# Exploring a nanobody's interface with a cupredoxin domain protein

The target was a cupredoxin domain-containing protein from Planktotalea arctica.

Target sequence: MFKPVIFSLAAFAASLATSASAAEHEILFVEGGFFPAVTYLAAGDVVTFTNLTDSTVEAEAGDESWQTGQLNVNATYTLTVTAATGLAFAYATDPEKSGALSFDPAPINN

Starting nanobody, numbered sequentially along the chain: DVQLQASGGGSVQAGGSLRLSCVASQNILDSYPMGWYRQVPGSQRERVALIYRKKILYAGSVEGRFTISRDNAKNSIYLQMNNLKPEDSAVYYCRAMLDEDYWGQGTQVTVSS

Predicted complex (target, then binder):
């Protein structure tokens, strides 16, 4: 008697959809907050934070689902976005310097 | 609402030079990051150069060959591209990062060997 060990490639379709649609986004730390202030994206996308301030910075999600950790000047941090990723974020030391991720469709800005 | 218009693309031989221009419809250069990005078919856009106040970033592949600059009186940023290589062939886009991203229309750069 043997086990039917078939890796069903059928479960495969769901995971492939997330991989095929990933886009890359960039968010900058600046002295007044973040640029852009709102980033429109989808689950599976990647966001890269870059510190353009003159000091060490850190961002964290308001729901504590993620944080960049401390970033030295010009350092980067990369976040892979999921459906559970906290969308609101701010400077760890100044919650009024905030930004947002959004799953809504981007406004037309061409 | 910000509009960006890029121009200055064209065809050159390897080793040649081009200068790209991007004009913003509003006076935003002192306040917001602006930059040049490029895209070849089938790839993501990649940052070529970014300027914000006194800070400038370049992609490693273009450092020493490309220079970003700005002219606040003309609401314009520029990309001086020297010693062009076939690998630099792409559609070049200017970008302004305000409350959200604004992108210009692309300008094609083609470098033949």

All structures and binding effects described here were predicted by computation rather than measured.

## Y32->L

Y32->L, in the nanobody's CDR1 loop, made a poorer predicted binder than the starting design, which remained the baseline. Y32 had rested against target F35, whereas the leucine variant could not be placed reliably on the target. An aromatic ring may suit that phenylalanine better than a smaller, branched side chain does.

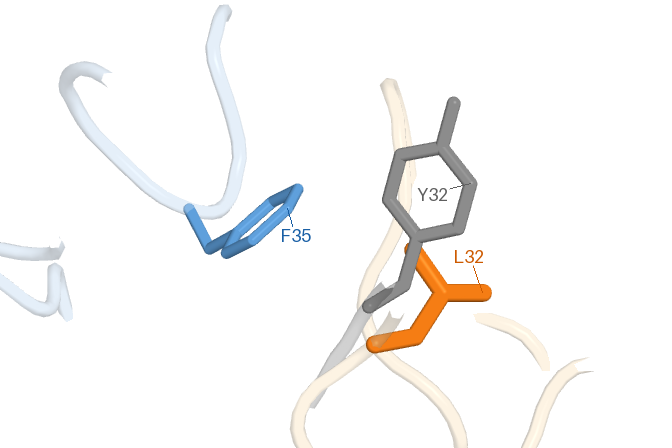
Y32->L beside target F35, with the old side chain in gray, the new one in orange and the target in blue. Each close-up shows one of several predicted models, with close polar atoms joined by dashes; the text counts only contacts that most of the models share.

## Y52->L and E100->Y

Pairing Y52->L in CDR2 with E100->Y in CDR3 left predicted binding about unchanged, so neither was kept. Y52 had packed against target V30 and F35, while leucine only grazed target V30 and L52. Y100 preserved the glutamate's contact with target P107 and added target Y40. A loss at one site may have offset a gain at the other.

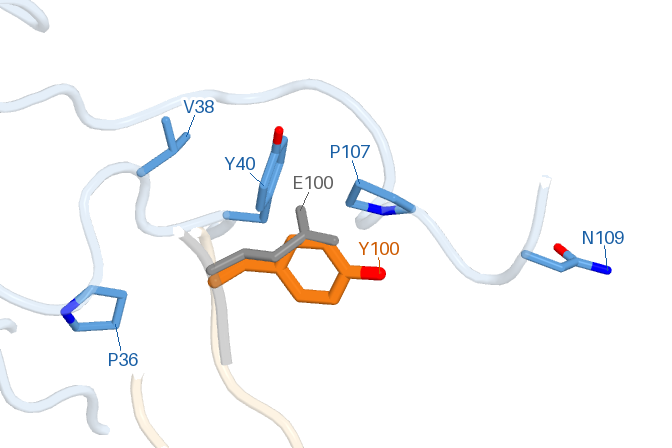
E100->Y among target P36, V38, Y40, P107 and N109.

## K55->R

With K55->R in CDR2, the variant was about level by the score, and the baseline stood. Arginine kept the salt bridge to target D54 and the hydrogen bond to the target T53 backbone, but traded contacts with target L52 for packing on D54 and V73. The pose shifted, and nanobody Y52 and Y102 lost contact with target F35 and N109, respectively. Keeping the positive charge may explain the tolerance.

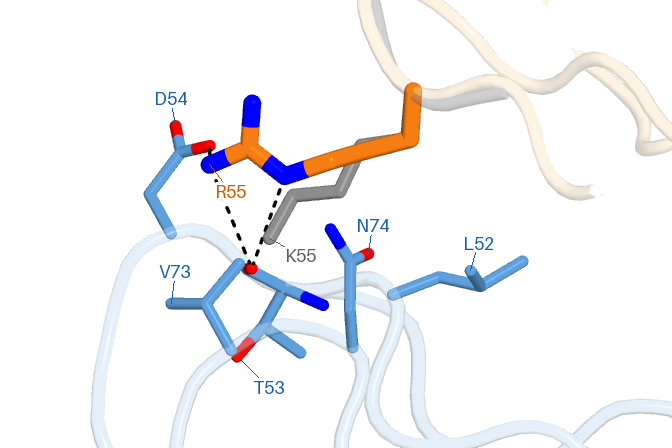
K55->R near target L52, T53, D54 and V73, with the old binder laid onto the new pose.

## L57->G and Y102->I

L57->G in CDR2 and Y102->I in CDR3 together brought a predicted loss. In the baseline, L57 lay against target L52 and Y102 against target N109. No dependable pose emerged for the variant. Both replacements removed side-chain surface available for packing, and either could have been responsible.

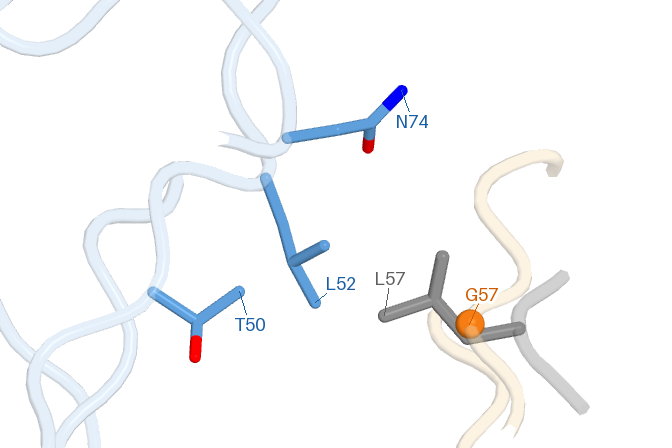
L57->G alongside target T50, L52 and N74.

## R95->K

The CDR3 replacement R95->K produced a far better predicted binder and became the baseline. Lysine formed a salt bridge with target E26, just as arginine had. The differences lay elsewhere: nanobody Y37 and M97 now packed against E26, and nanobody E100 reached target Y40, although M97 let go of target P36. Lysine's smaller charged tip may have let its neighbors settle more closely around the glutamate.

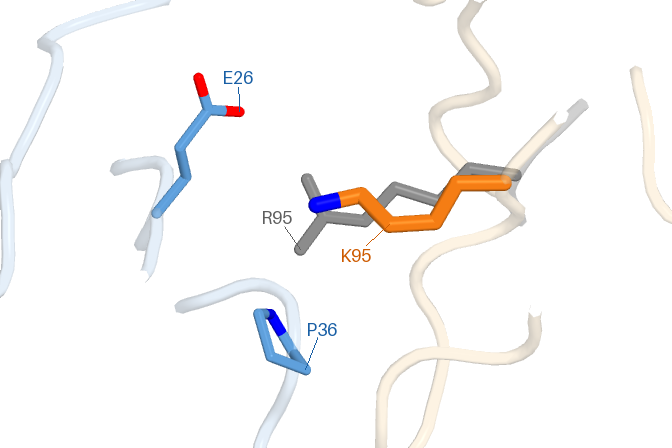
R95->K with target E26 and P36.

## S31->N and K54->R

S31->N in CDR1, combined with K54->R in CDR2, made no appreciable difference by the score, and the pair was not adopted. Nanobody position 31 only brushed target F35 with either side chain, and neither lysine nor arginine at 54 held a steady contact. That fit the idea of two mild changes at the edge of the interface.

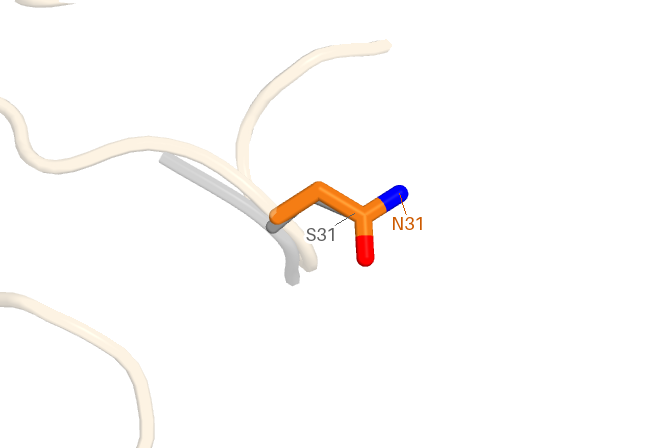
S31->N, with no target residue near enough to be drawn.

## K95->L and D99->G

A variant carrying K95->L and D99->G, both in CDR3, was far inferior by the score. It had no trustworthy pose. Leucine removed the charge that had paired with target E26. D99 had made backbone-to-backbone hydrogen bonds with target A37 and V38, and although glycine can form such bonds, its flexibility may have unsettled the loop. The two effects could not be separated.

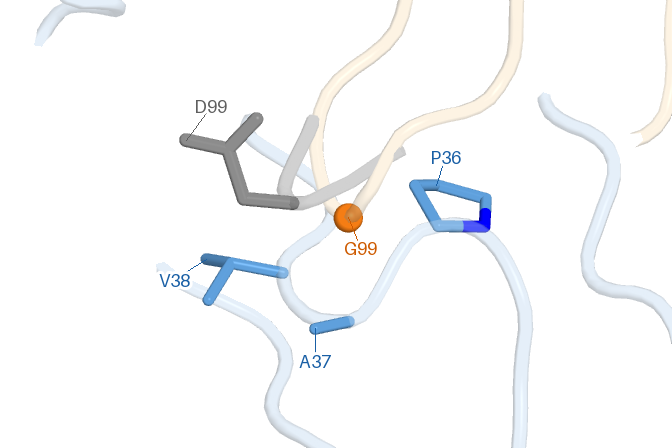
D99->G by target P36, A37 and V38, with the variant laid onto the baseline's pose.

## P33->M and D99->Y

P33->M in CDR1 plus D99->Y caused a large predicted loss. P33 had sat against target L28 and F35, while the D99 backbone paired with target A37 and V38. The variant's placement was too uncertain to read new contacts. Losing proline's compact, rigid ring could have hurt, as could putting a bulky aromatic at 99.

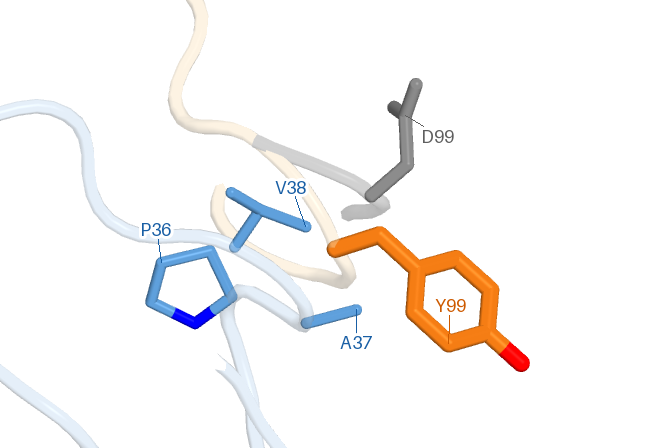
D99->Y near target P36, A37 and V38, with the variant superimposed on the baseline's pose.

## K55->N

On its own, K55->N gave a far poorer predicted binder. Lysine's salt bridge to target D54 and hydrogen bond to the T53 backbone gave way to a hydrogen bond with D54 and packing on target L52. Nanobody K54 picked up a salt bridge to D54, but L98 and D99 in CDR3 lost their backbone bonds to target A37. Since arginine had been tolerated, the positive charge seemed to matter at position 55 itself, with the neighboring lysine a poor substitute.

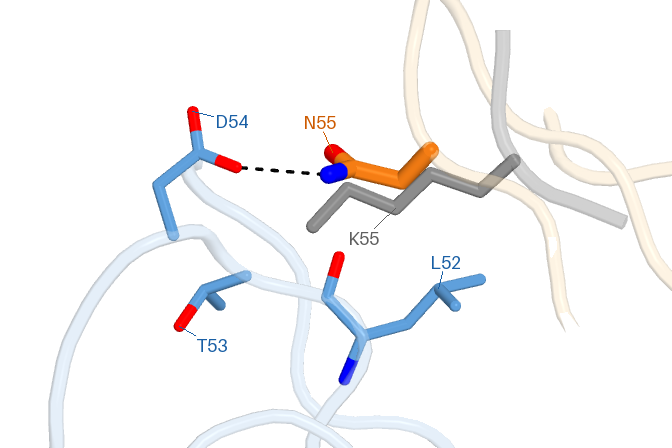
K55->N beside target L52, T53 and D54.

## Y52->G and D99->V

Combining Y52->G with D99->V left the design far inferior to the baseline by the score. The variant found no convincing position on the target. Glycine removed the ring that had covered target V30, F35 and L52, a hydrophobic patch. Valine, which branches close to the main chain, may also have disturbed the backbone pairing of position 99 with target A37 and V38.

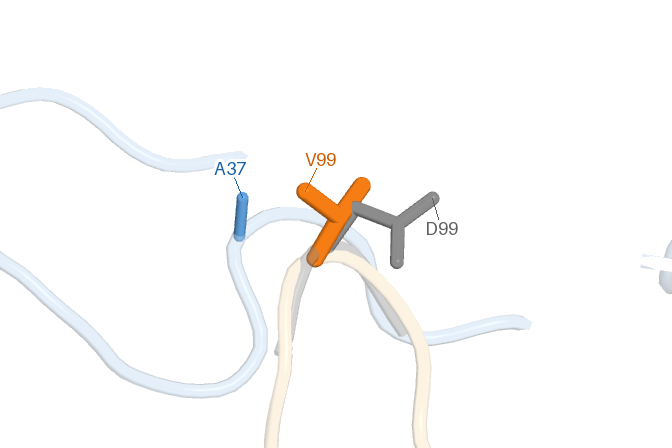
D99->V next to target A37, with the variant laid onto the baseline's pose.

## Y52->L and D99->L

Y52->L with D99->L also resulted in a large predicted loss. The same hydrophobic packing and backbone bonds were at stake, and again the pose was unresolved. Y52->L had been tolerated alongside E100->Y on the earlier baseline, which cast suspicion on D99->L. Aspartate might help shape CDR3, although this pair did not isolate its role.

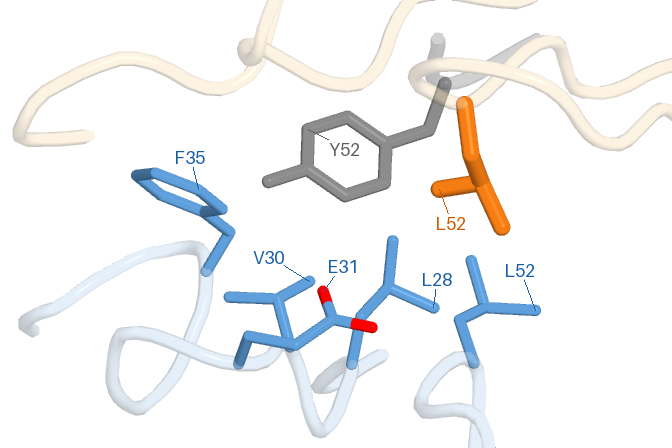
Y52->L among target L28, V30, F35 and L52, with the variant overlaid on the baseline's pose.

## L50->I and L98->F

L50->I in CDR2 and L98->F in CDR3 yielded a poorer predicted binder. Isoleucine still touched target L28, and F98 kept the backbone bond to target A37 while adding contact with target F35. However, target E26 lost both its salt bridge to nanobody K95 and its packing against nanobody Y37. The disruption around E26 plausibly outweighed the new aromatic contact.

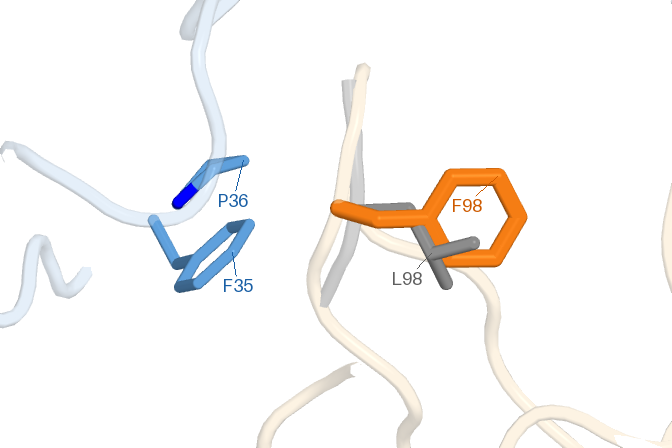
L98->F with target F35 and P36.

## K55->Y and L98->G

By the score, the variant with K55->Y and L98->G was far inferior. Its contacts could not be assigned with confidence. Tyrosine lacks the charge behind the K55 salt bridge to target D54, and glycine may have loosened the stretch of CDR3 whose backbone had bonded to target A37.

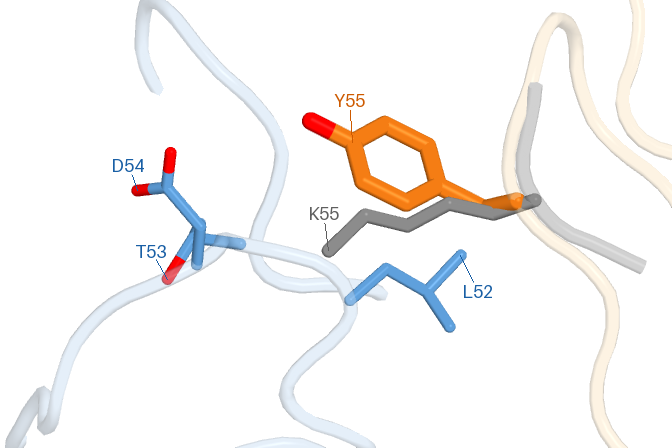
K55->Y near target L52, T53 and D54.

## S31->N and E100->Y

S31->N together with E100->Y delivered a predicted gain, and both entered the baseline. N31 made only glancing contact with target F35, like the serine before it. Y100 retained packing on target Y40 and P107 and extended to target N110. A broad ring suits aromatic and proline surfaces, so tyrosine was the likelier contributor, though neither replacement was tested alone.

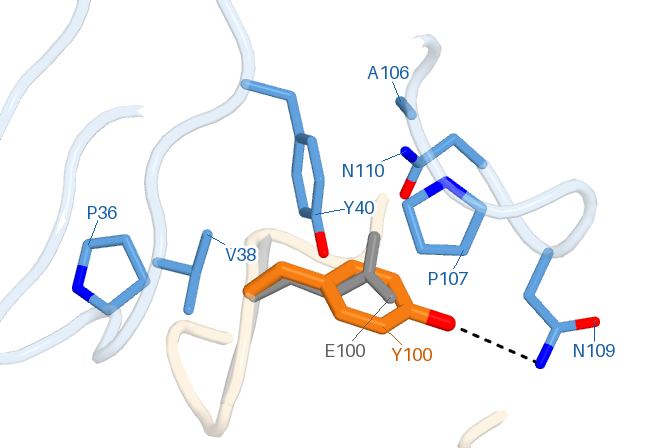
E100->Y amid target residues including Y40, P107, N109 and N110.

## Y52->S and L98->F

Introducing Y52->S and L98->F made a far poorer predicted binder. Where tyrosine had covered target V30, F35 and L52, serine scarcely reached the last of these. F98 maintained the backbone bond to target A37, and new CDR3 contacts with target P36 did not rescue the variant. A small polar side chain probably served the hydrophobic patch badly, but L98->F had also appeared in an earlier loss and could have shared the blame.

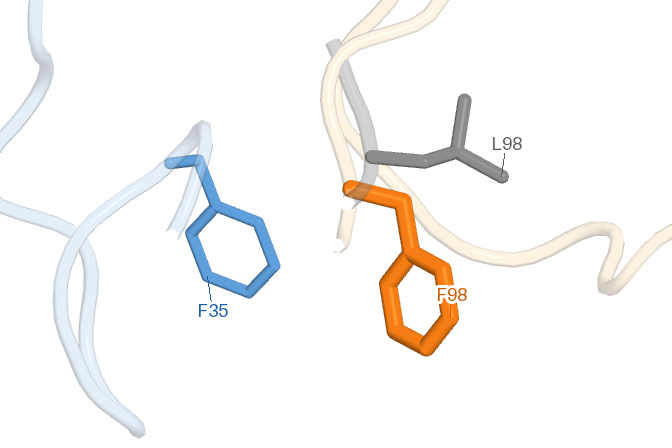
L98->F beside target F35.

## I28->L and L29->G

The nanobody CDR1 replacements I28->L and L29->G were superior by the score and were carried forward together. Neither position had a steady target contact before or after. Elsewhere, nanobody Y102 gained packing on target N109. A change in loop shape or flexibility was possible, but the contacts did not clearly explain the improvement.

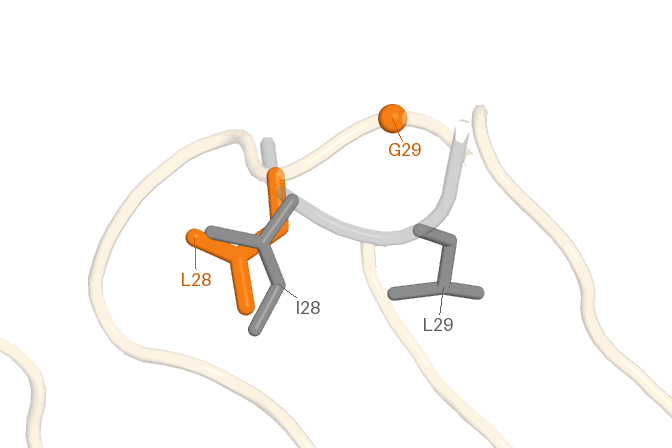
I28->L and L29->G, with no target residue close enough to be drawn.

## P33->W

P33->W led to a large predicted loss. Tryptophan kept proline's contacts with target L28 and F35 and also reached target E26. Although some contacts appeared elsewhere, nanobody Y32 came off F35, framework R47 stopped packing on E26, and framework Q44 lost its hydrogen bond to the target A22 backbone. The large ring seemed to win its place by displacing useful interactions.

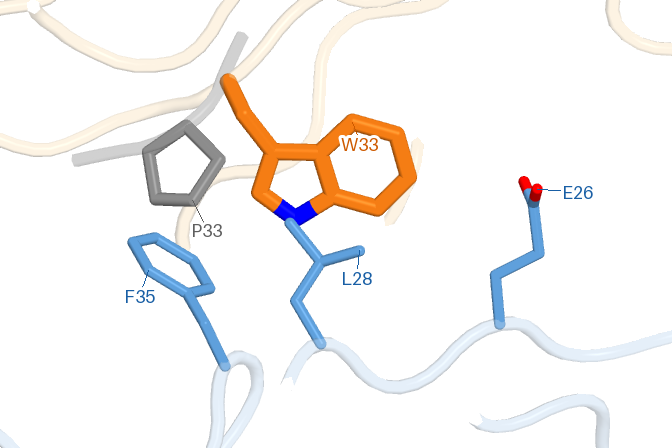
P33->W with target E26, L28 and F35.

## N31->S and K55->Y

With N31->S and K55->Y, the variant was far inferior by the score, and the baseline stayed. Nanobody position 31 still only skimmed target F35. Y55 packed on target L52 and D54 and hydrogen-bonded to D54, while the salt bridge passed to nanobody K54. This echoed K55->N and suggested that the missing charge at 55 was the main cost.

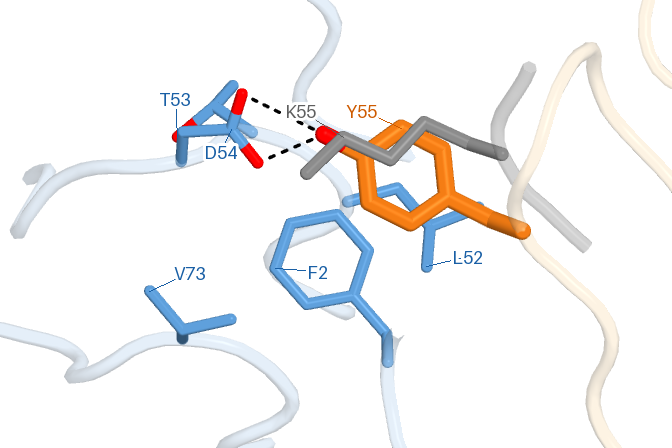
K55->Y near target L52, T53, D54 and V73.

## The resulting design

The best design combined I28->L, L29->G, S31->N, R95->K and E100->Y. It was a far better predicted binder than the starting nanobody, with a confidently modelled interface.

Final sequence: DVQLQASGGGSVQAGGSLRLSCVASQNLGDNYPMGWYRQVPGSQRERVALIYRKKILYAGSVEGRFTISRDNAKNSIYLQMNNLKPEDSAVYYCKAMLDYDYWGQGTQVTVSS

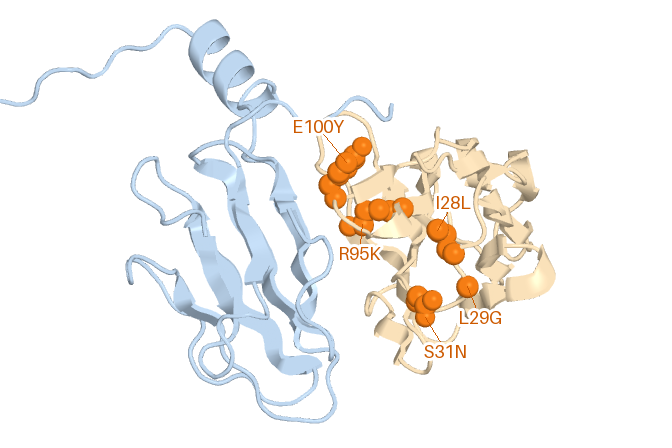
The whole final complex, with the target in pale blue, the nanobody in pale orange and the side chains that differ from the start as orange spheres.

## What this target wants from a binder

The predictions favored positive partners for two acidic target residues. E26 formed salt bridges with nanobody R47 and K95 and a hydrogen bond with nanobody Y37, and lysine at 95 did far better than arginine. Target D54 was served about equally by lysine or arginine at nanobody position 55.

On the target's hydrophobic patch of L28, V30 and F35, the favored cover came from nanobody Y32, P33, L50, Y52 and M97, with aromatic rings at 32 and 52 and a compact residue at 33. Nanobody L57 added packing on target L52. In CDR3, L98 and D99 paired their backbones with target A37 and V38, while Y100 lay on target Y40 and P107, and Y102 on target N109. Away from direct contact, the predictions also preferred leucine and glycine together at nanobody positions 28 and 29.

They argued against neutral residues at nanobody position 55, tryptophan at 33 and leucine at 32. Very small side chains at 52 and replacements at 98 or 99 also looked risky, though that evidence came only from paired changes. Extra contacts did not bring a predicted gain when the salt bridge from position 55 or 95 was lost.